Mutating a nanobody against mouse non-secretory ribonuclease

The starting design was a 124-residue nanobody that sat across several strands and adjoining loops of mouse non-secretory ribonuclease, mainly through CDR2 and CDR3. Binding was never measured, and every structure and outcome described here was computed. Residues are numbered sequentially along each chain.

Target sequence: QAQILSQKFYTQHIYNSTYPRCDAVMRVVNRYRPRCKDINTFLHTSFADVVAVCGHPNITCNNLTRKNCHASSFQVFITFCNLTMPTRICTQCRYQTTGSVKYYRVACENRTPQDTPMYPVVPVHLDGTF

Starting nanobody: DVQLVESGGGLVQPGGSLRLSCAASGFTFSTRFMGWFRQAPGKEREFIGAIEPPGDLTYYAVSEKGRFTISRDNSKNTLYLQMNSLRPEDTAVYYCAADRSPRFGGRIKSFGYWGQGTLVTVSS

This is the structural model for those sequences.
Amino acid sequence: QAQILSQKFYTQHIYNSTYPRCDAVMRVVNRYRPRCKDINTFLHTSFADVVAVCGHPNITCNNLTRKNCHASSFQVFITFCNLTMPTRICTQCRYQTTGSVKYYRVACENRTPQDTPMYPVVPVHLDGTF
Amino acid sequence: DVQLVESGGGLVQPGGSLRLSCAASGFTFSTRFMGWFRQAPGKEREFIGAIEPPGDLTYYAVSEKGRFTISRDNSKNTLYLQMNSLRPEDTAVYYCAADRSPRFGGRIKSFGYWGQGTLVTVSS
């Protein structure tokens, strides 16, 4: 099944579980992948809040060539997941979980026809945390 | 009837240590995201750190990492803050806080239950 870029961002980077355990939350991220994602960063914030960050001034992304990045104005809790035990069944991979408090930077794009019409500009990539 | 009661504050000399406690009641402590904040006179309330339920993962403001340790004892419904290497700039009222929106695994903006605070004074 094709995955909309903003929906992929939501699935991979918006933390909406009551149990901050990477083993559990990464099951959704890995569900349709051919192999488990090695590392992943979850932002403890709402999708709406990240969409609002898309309205902040454009800045250069880490790759120095794109300028569609936007920095958060406040820090959020970060759950960082680092793969420790890959498995052939991607819903069974094990992760080390680390917490931190950081600002984040996202790349944003105009919505596609497949995106919800509620948000004309959406986050499509987590560029980094700082 | 959520109640958070901090204790353990007091006067301490620079370089000293204190352990603050927060006794919690009126909610299921073991499933609640808990945090510590402080407020110095004339300043805005400042985030120190937080601990997720049941207690596996902690989050610290960058400036406080390494000196302060957050822990919880779910059997005693108690949150702790161990503060080491105290400096005069750590002088503040320290507040225990609980997340009012447990659905989303805790957010800094979701802390909505607060204790009355305990004063820590670091002075020679």
């Amino acid at each position: 099944q094709a995955q909309i870029l903003s929906q992929k961002f939501y699935t991979q980077h918006i933390y909406n579980s009551t149990y901050p355990r990477c083993d559990a939350v990464m099951r959704v991220v890995n569900r349709y992948r051919p192999r488990c994602k090695d590392i992943n960063t979850f932002l403890h914030t709402s999708f709406a809040d990240v969409v609002a960050v898309c309205g902040h001034p454009n800045i250069t992304c880490n790759n120095l060539t794109r300028k569609n990045c936007h920095a958060s104005s406040f820090q959020v809790f970060i759950t960082f997941c680092n793969l420790t035990m890959p498995t052939r069944i991607c819903t069974q991979c094990r992760y080390q979980t680390t917490g931190s408090v950081k600002y984040y930077r996202v790349a944003c794009e105009n919505r596609t026809p497949q995106d919800t019409p509620m948000y004309p500009v959406v986050p499509v990539h987590l560029d980094g945390t700082f | 009837d959520v109640q958070l009661v901090e204790s353990g504050g007091g006067l301490v000399q620079p370089g000293g240590s204190l352990r603050l406690s927060c006794a919690a009641s009126g909610f299921t402590f073991s499933t609640r995201f808990m945090g510590w904040f402080r407020q110095a006179p004339g300043k805005e309330r400042e985030f120190i750190g937080a601990i997720e339920p049941p207690g596996d993962l902690t989050y610290y403001a960058v400036s406080e990492k390494g000196r302060f340790t957050i822990s919880r004892d779910n059997s005693k419904n108690t949150l702790y803050l161990q503060m080491n290497s105290l400096r005069p700039e750590d002088t503040a009222v320290y507040y225990c806080a609980a997340d009012r929106s447990p659905r989303f695994g805790g957010r800094i903006k979701s802390f909505g239950y607060w204790g009355q605070g305990t004063l820590v004074t670091v002075s020679s």

Target F77 lay at the centre of the interface, surrounded by binder F33, F47, A50, Y59, I108 and F111. The CDR3 backbone at G105 and G106 hydrogen-bonded to target H44, while binder D56 and K109 formed salt bridges with target R21 and D49, respectively. Each round made one binder mutation in the best design so far, the incumbent, and was judged against it.

Round 1 made L57I in CDR2, where leucine rested against target T97 and T98. The variant ranked better and became the incumbent. Isoleucine touched only T97, so added contact did not explain the gain; its β-branched shape may have suited the local backbone.

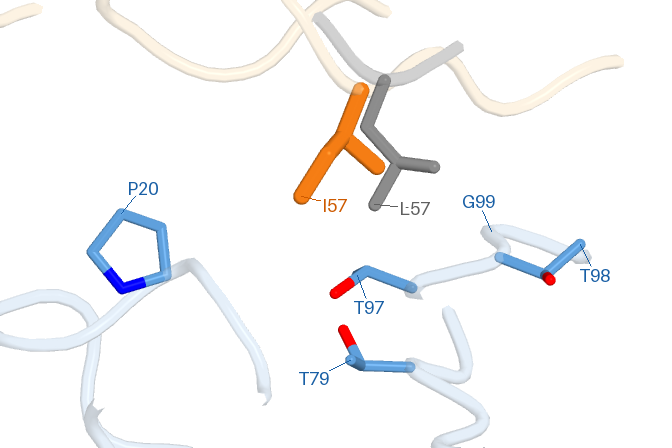
L57I near target T97 and T98, with the old side chain in gray, the new one in orange and target residues in blue. Each close-up shows one of several predicted models, with close polar atoms joined by dashes; a bond that most other predictions lack is treated as absent in the text.

Round 2 tested F33W in CDR1, enlarging a ring that lay against target F77. The ranking was essentially unchanged, and phenylalanine stayed. Tryptophan reached target H44 as well as F77, but binder I108 lost target V76, so gains and losses may have cancelled.

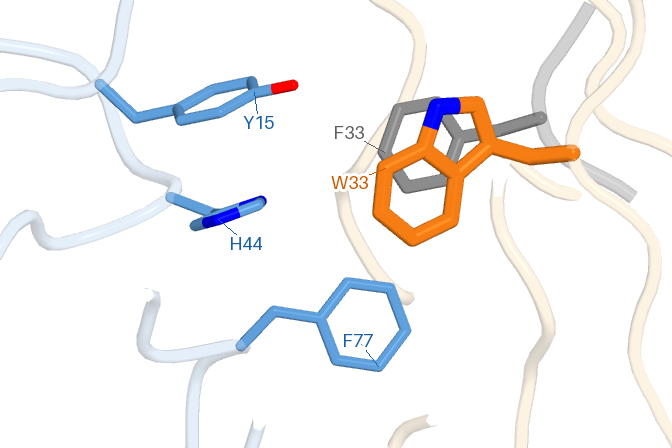
F33W with target Y15, H44 and F77.

In round 3, I108G removed the CDR3 side chain that met target V76 and F77. This design ranked far worse. It could not be placed reliably on the target, perhaps because glycine both removed hydrophobic packing and loosened the loop.

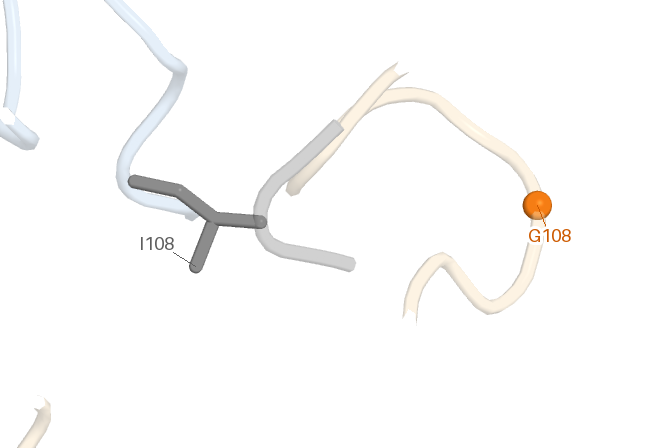
I108G, with the old binder laid onto the new pose.

Round 4 introduced E52N in CDR2, where the incumbent's glutamate hydrogen-bonded to target Y15. It ranked far better and was carried forward alongside L57I. Asparagine had no consistent target partner, but binder P54 now met target R21, and binder Y59 exchanged target S100 for I78. A shorter, neutral side chain may have avoided the cost of partly burying a charge and let CDR2 settle.

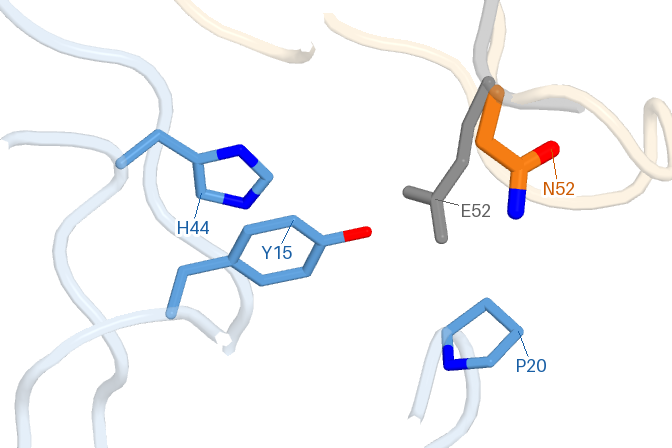
E52N with target Y15, P20 and H44.

Round 5, Y59S, replaced a CDR2 tyrosine that contacted target H44, F77, I78 and G99 and hydrogen-bonded to T79. The serine variant ranked far worse, and its position on the target was uncertain. Serine retained a hydroxyl but probably lacked the reach and broad surface of the ring.

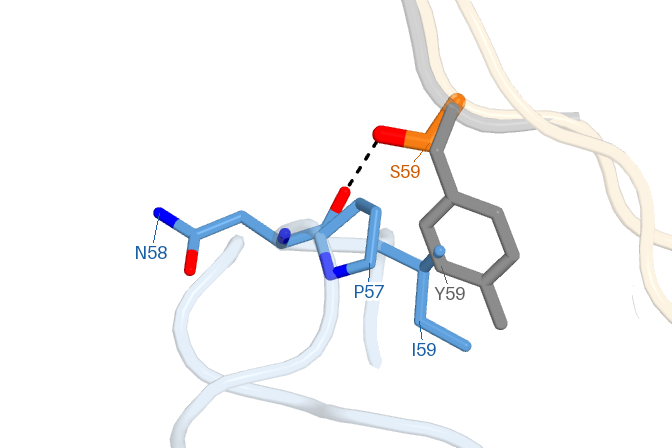
Y59S with target P57, N58 and I59, the old binder laid onto the new pose.

Round 6 tried Y59T at the same tyrosine, which spanned target H44 and the strands. Threonine also ranked far worse and gave no dependable pose. Its extra methyl group was apparently no substitute for an aromatic ring.

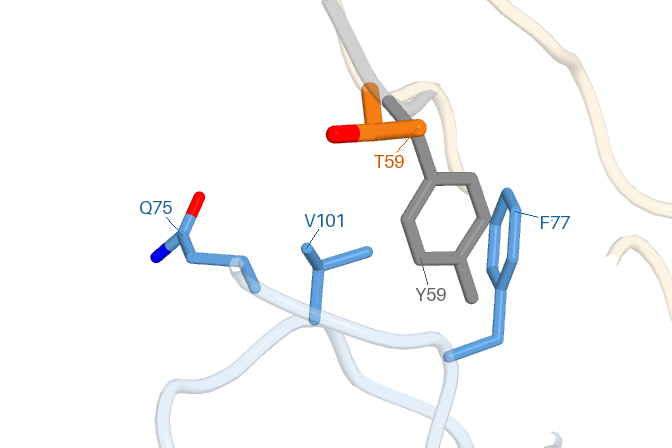
Y59T with target Q75, F77 and V101, the old binder laid onto the new pose.

In round 7, R107G took away a CDR3 side chain lying along target H44, T45 and S46. The result ranked far worse. Glycine only grazed target H44 and F77, and neighbouring G106 lost its backbone hydrogen bond to H44. Arginine probably both covered the target loop and held the binder backbone in register.

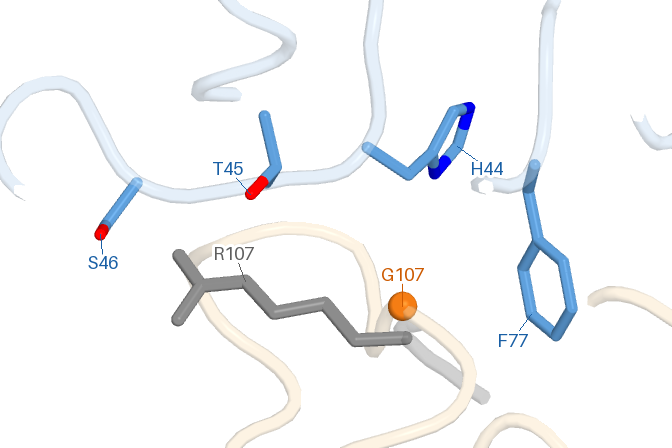
R107G with target H44, T45, S46 and F77.

Round 8 placed a ring where isoleucine met target V76 and F77, through I108F. The two designs ranked about level, and the incumbent stood. Phenylalanine kept both contacts and added target Q75 and V101, suggesting that the site had room for more bulk but little use for it.

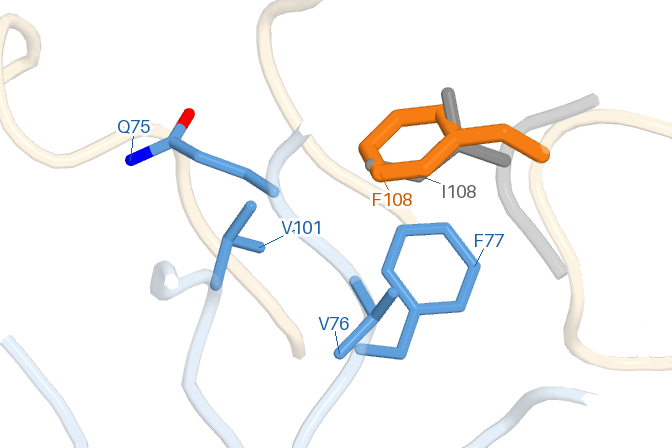
I108F with target Q75, V76, F77 and V101.

Round 9, I108R, brought a charge to the same contact with target V76 and F77. It ranked worse. Arginine retained only F77, and binder Y59 lost target H44 and I78. The charged group was probably a poor match for this hydrophobic patch.

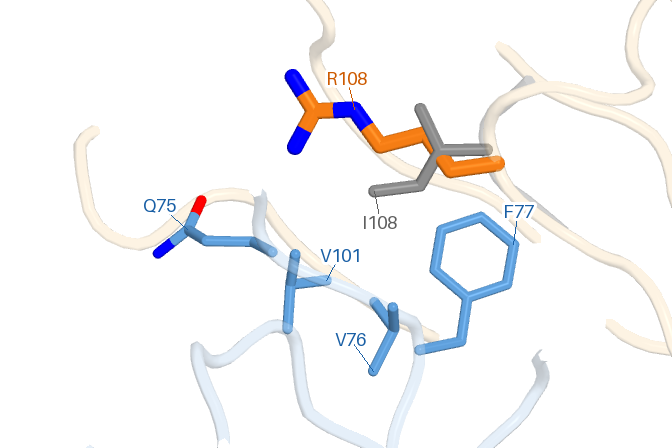
I108R with target Q75, V76, F77 and V101.

Round 10 examined R107Y, replacing the arginine along target H44, T45 and S46. This probably ranked worse, and it was not adopted. Tyrosine kept H44 and T45 but missed S46; a rigid ring may have followed the loop less well than a long, flexible chain.

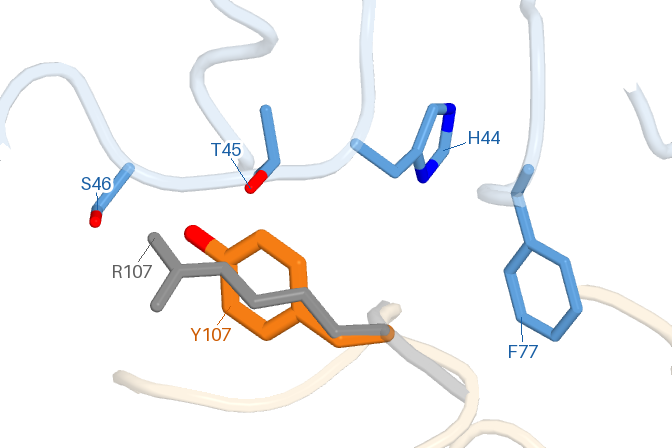
R107Y with target H44, T45, S46 and F77.

Round 11 made T58G in CDR2, where threonine only brushed target G99. The variant ranked slightly better, and T58G joined L57I and E52N in the incumbent. Glycine made only glancing contact with target G99 and S100, which hardly explained the gain. Backbone freedom between binder I57 and Y59 may have helped.

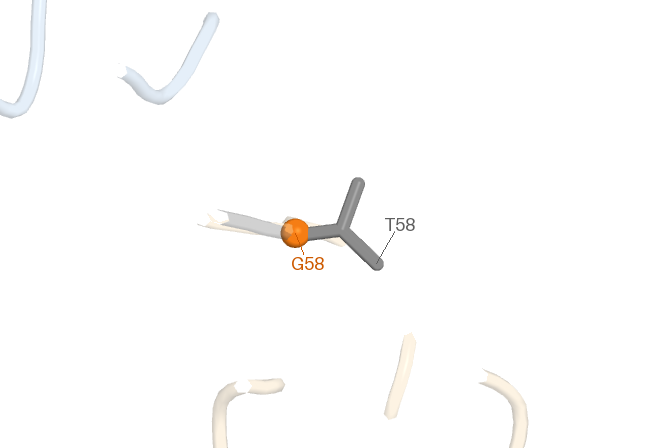
The binder at the site of T58G.

Round 12 tested I108L, at a residue whose only target partner was now F77. The ranking scarcely moved, so isoleucine was retained. Leucine made the same contact, which suggested that hydrophobic bulk mattered more here than exact shape.

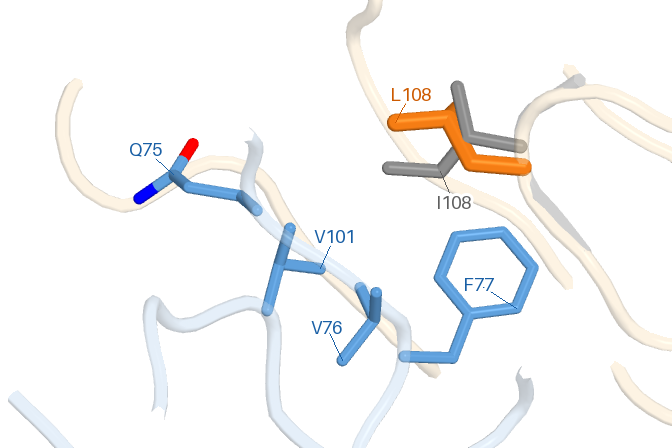
I108L with target Q75, V76, F77 and V101.

In round 13, G106S added a small side chain where the CDR3 backbone hydrogen-bonded to target H44. It ranked far worse. The bond survived and serine even touched target F77, but binder F33 lost target Y15 and H44, and binder P54 lost target R21. Making room for a side chain may have disturbed the surrounding fit.

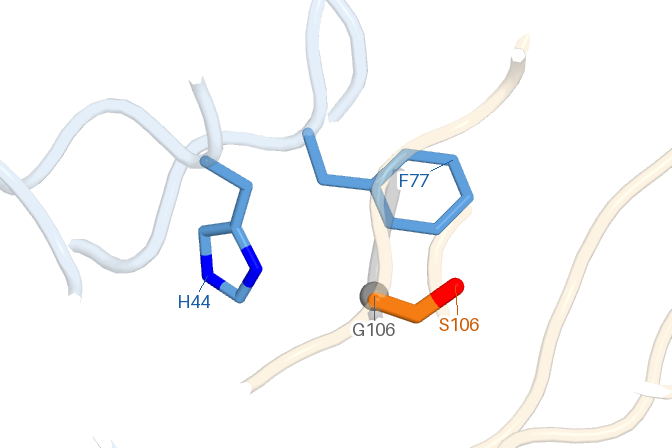
G106S with target H44 and F77.

Round 14, F33I, replaced the CDR1 ring that by then rested on target Y15 and H44. Isoleucine ranked worse and held no lasting contact with the target. Since tryptophan had been tolerated, the position probably needed the reach or flat face of an aromatic residue.

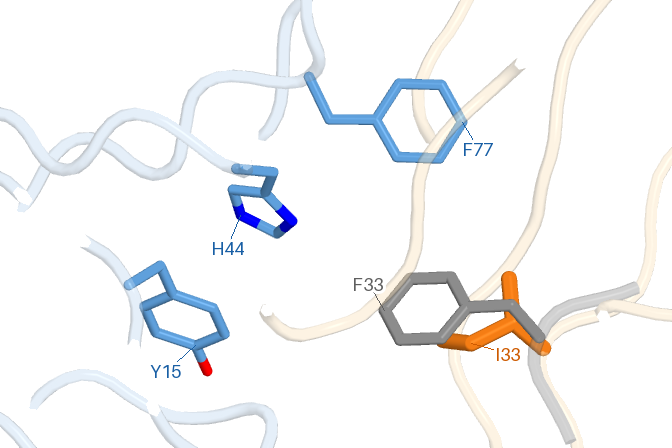
F33I with target Y15, H44 and F77.

Round 15 introduced F111R in CDR3, where phenylalanine lay against target F77. The design ranked far worse. Arginine found no stable partner, the nanobody shifted, and binder G106 lost its hydrogen bond to target H44. The ring had probably helped to fix the orientation by completing the hydrophobic enclosure of F77.

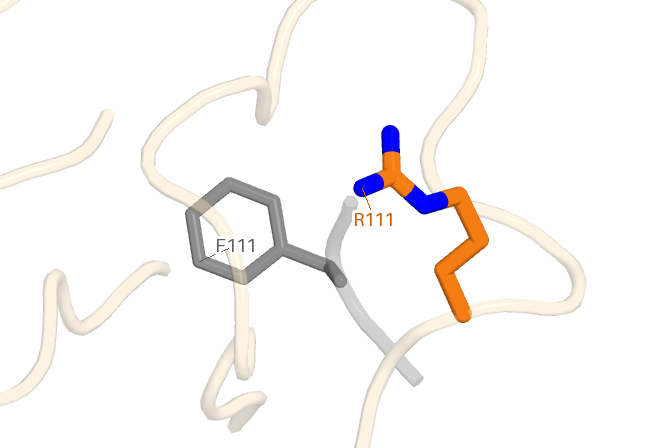
F111R, with the old binder laid onto the new pose.

Round 16 tried G106W at the glycine bonded through its backbone to target H44. Tryptophan ranked far worse. It merely skimmed target H44, T45 and F77, the hydrogen bond disappeared, and binder F33 again lost its partners. With serine also disfavoured, the position seemed to require glycine's small size or its unusual backbone angles.

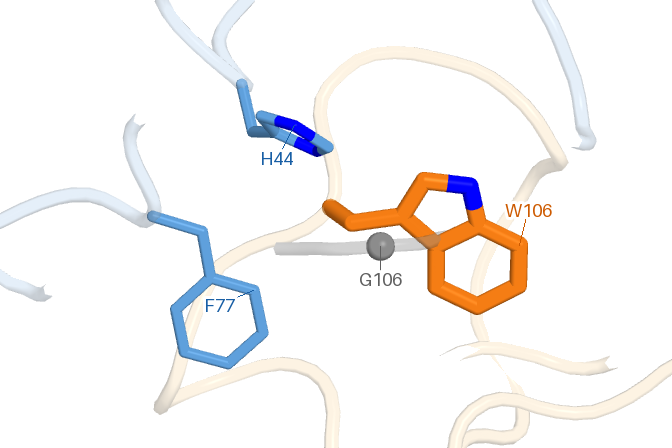
G106W with target H44 and F77.

Round 17 repeated Y59S, now next to G58, with the tyrosine still contacting target H44, F77, I78, T79 and G99. Once more it ranked far worse, and no reliable placement emerged. A more flexible neighbour apparently could not compensate for the missing ring.

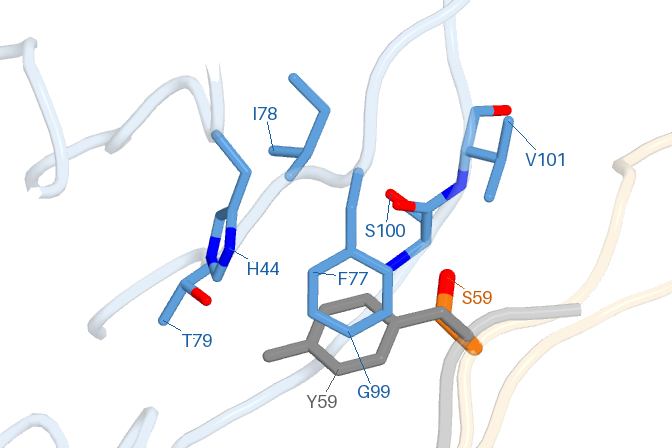
Y59S with target H44, F77, I78, T79 and G99.

Round 18 reversed a CDR3 charge with K109E; in the incumbent, this lysine no longer had a consistent target contact. The variant ranked far worse. Glutamate had no partner either, so direct contacts did not explain the result, although binder F33 lost target Y15 and H44 and binder P54 lost target R21. Repulsion from target D49, the lysine's original partner, or a change in loop shape may have been responsible.

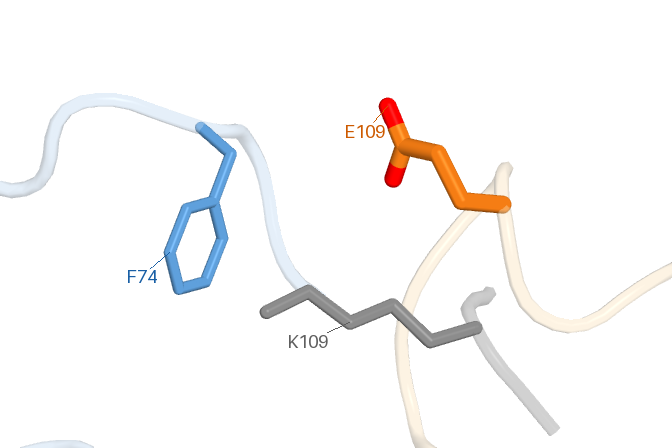
K109E with target F74.

The best design overall was the incumbent from round 11, carrying E52N, L57I and T58G. It ranked far better than the start, and its interface was predicted with confidence.

Final nanobody: DVQLVESGGGLVQPGGSLRLSCAASGFTFSTRFMGWFRQAPGKEREFIGAINPPGDIGYYAVSEKGRFTISRDNSKNTLYLQMNSLRPEDTAVYYCAADRSPRFGGRIKSFGYWGQGTLVTVSS

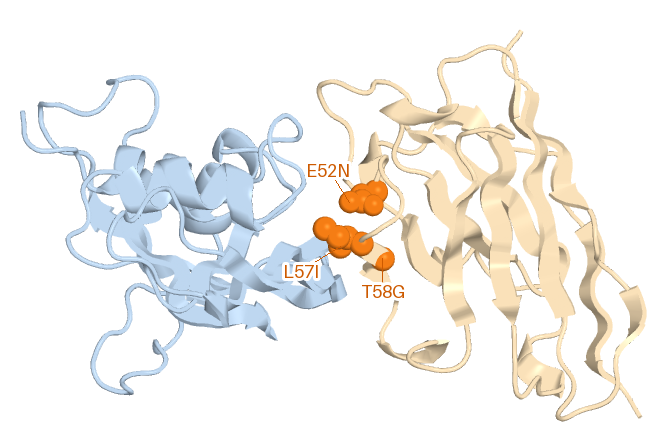
The final complex, with the target in pale blue, the binder in pale orange and side chains that differ from the start as orange spheres.

Taken together, the predictions favoured a binder that enclosed target F77 in hydrophobic side chains while holding the loop at target H44. Binder F47, A50, Y59, I108 and F111 formed the enclosure, with Y59 also reaching H44 and hydrogen-bonding to target T79. Position 108 accepted isoleucine, leucine or phenylalanine. Against the H44 loop, the preference was for glycine at 106, an aromatic residue at 33 and arginine at 107, although arginine's edge over tyrosine was uncertain. CDR2, whose D56 kept its salt bridge to target R21, fared best with neutral asparagine at 52, isoleucine at 57 and, by a slight margin, glycine at 58.

The predictions argued against small polar residues at binder position 59, adding a side chain at 106, glycine at 107 or 108, arginine at 108 or 111, isoleucine at 33 and charge reversal at 109. Extra contact alone was a poor guide: the favoured mutations adjusted CDR2 around the core and left the residues holding target F77 and H44 in place.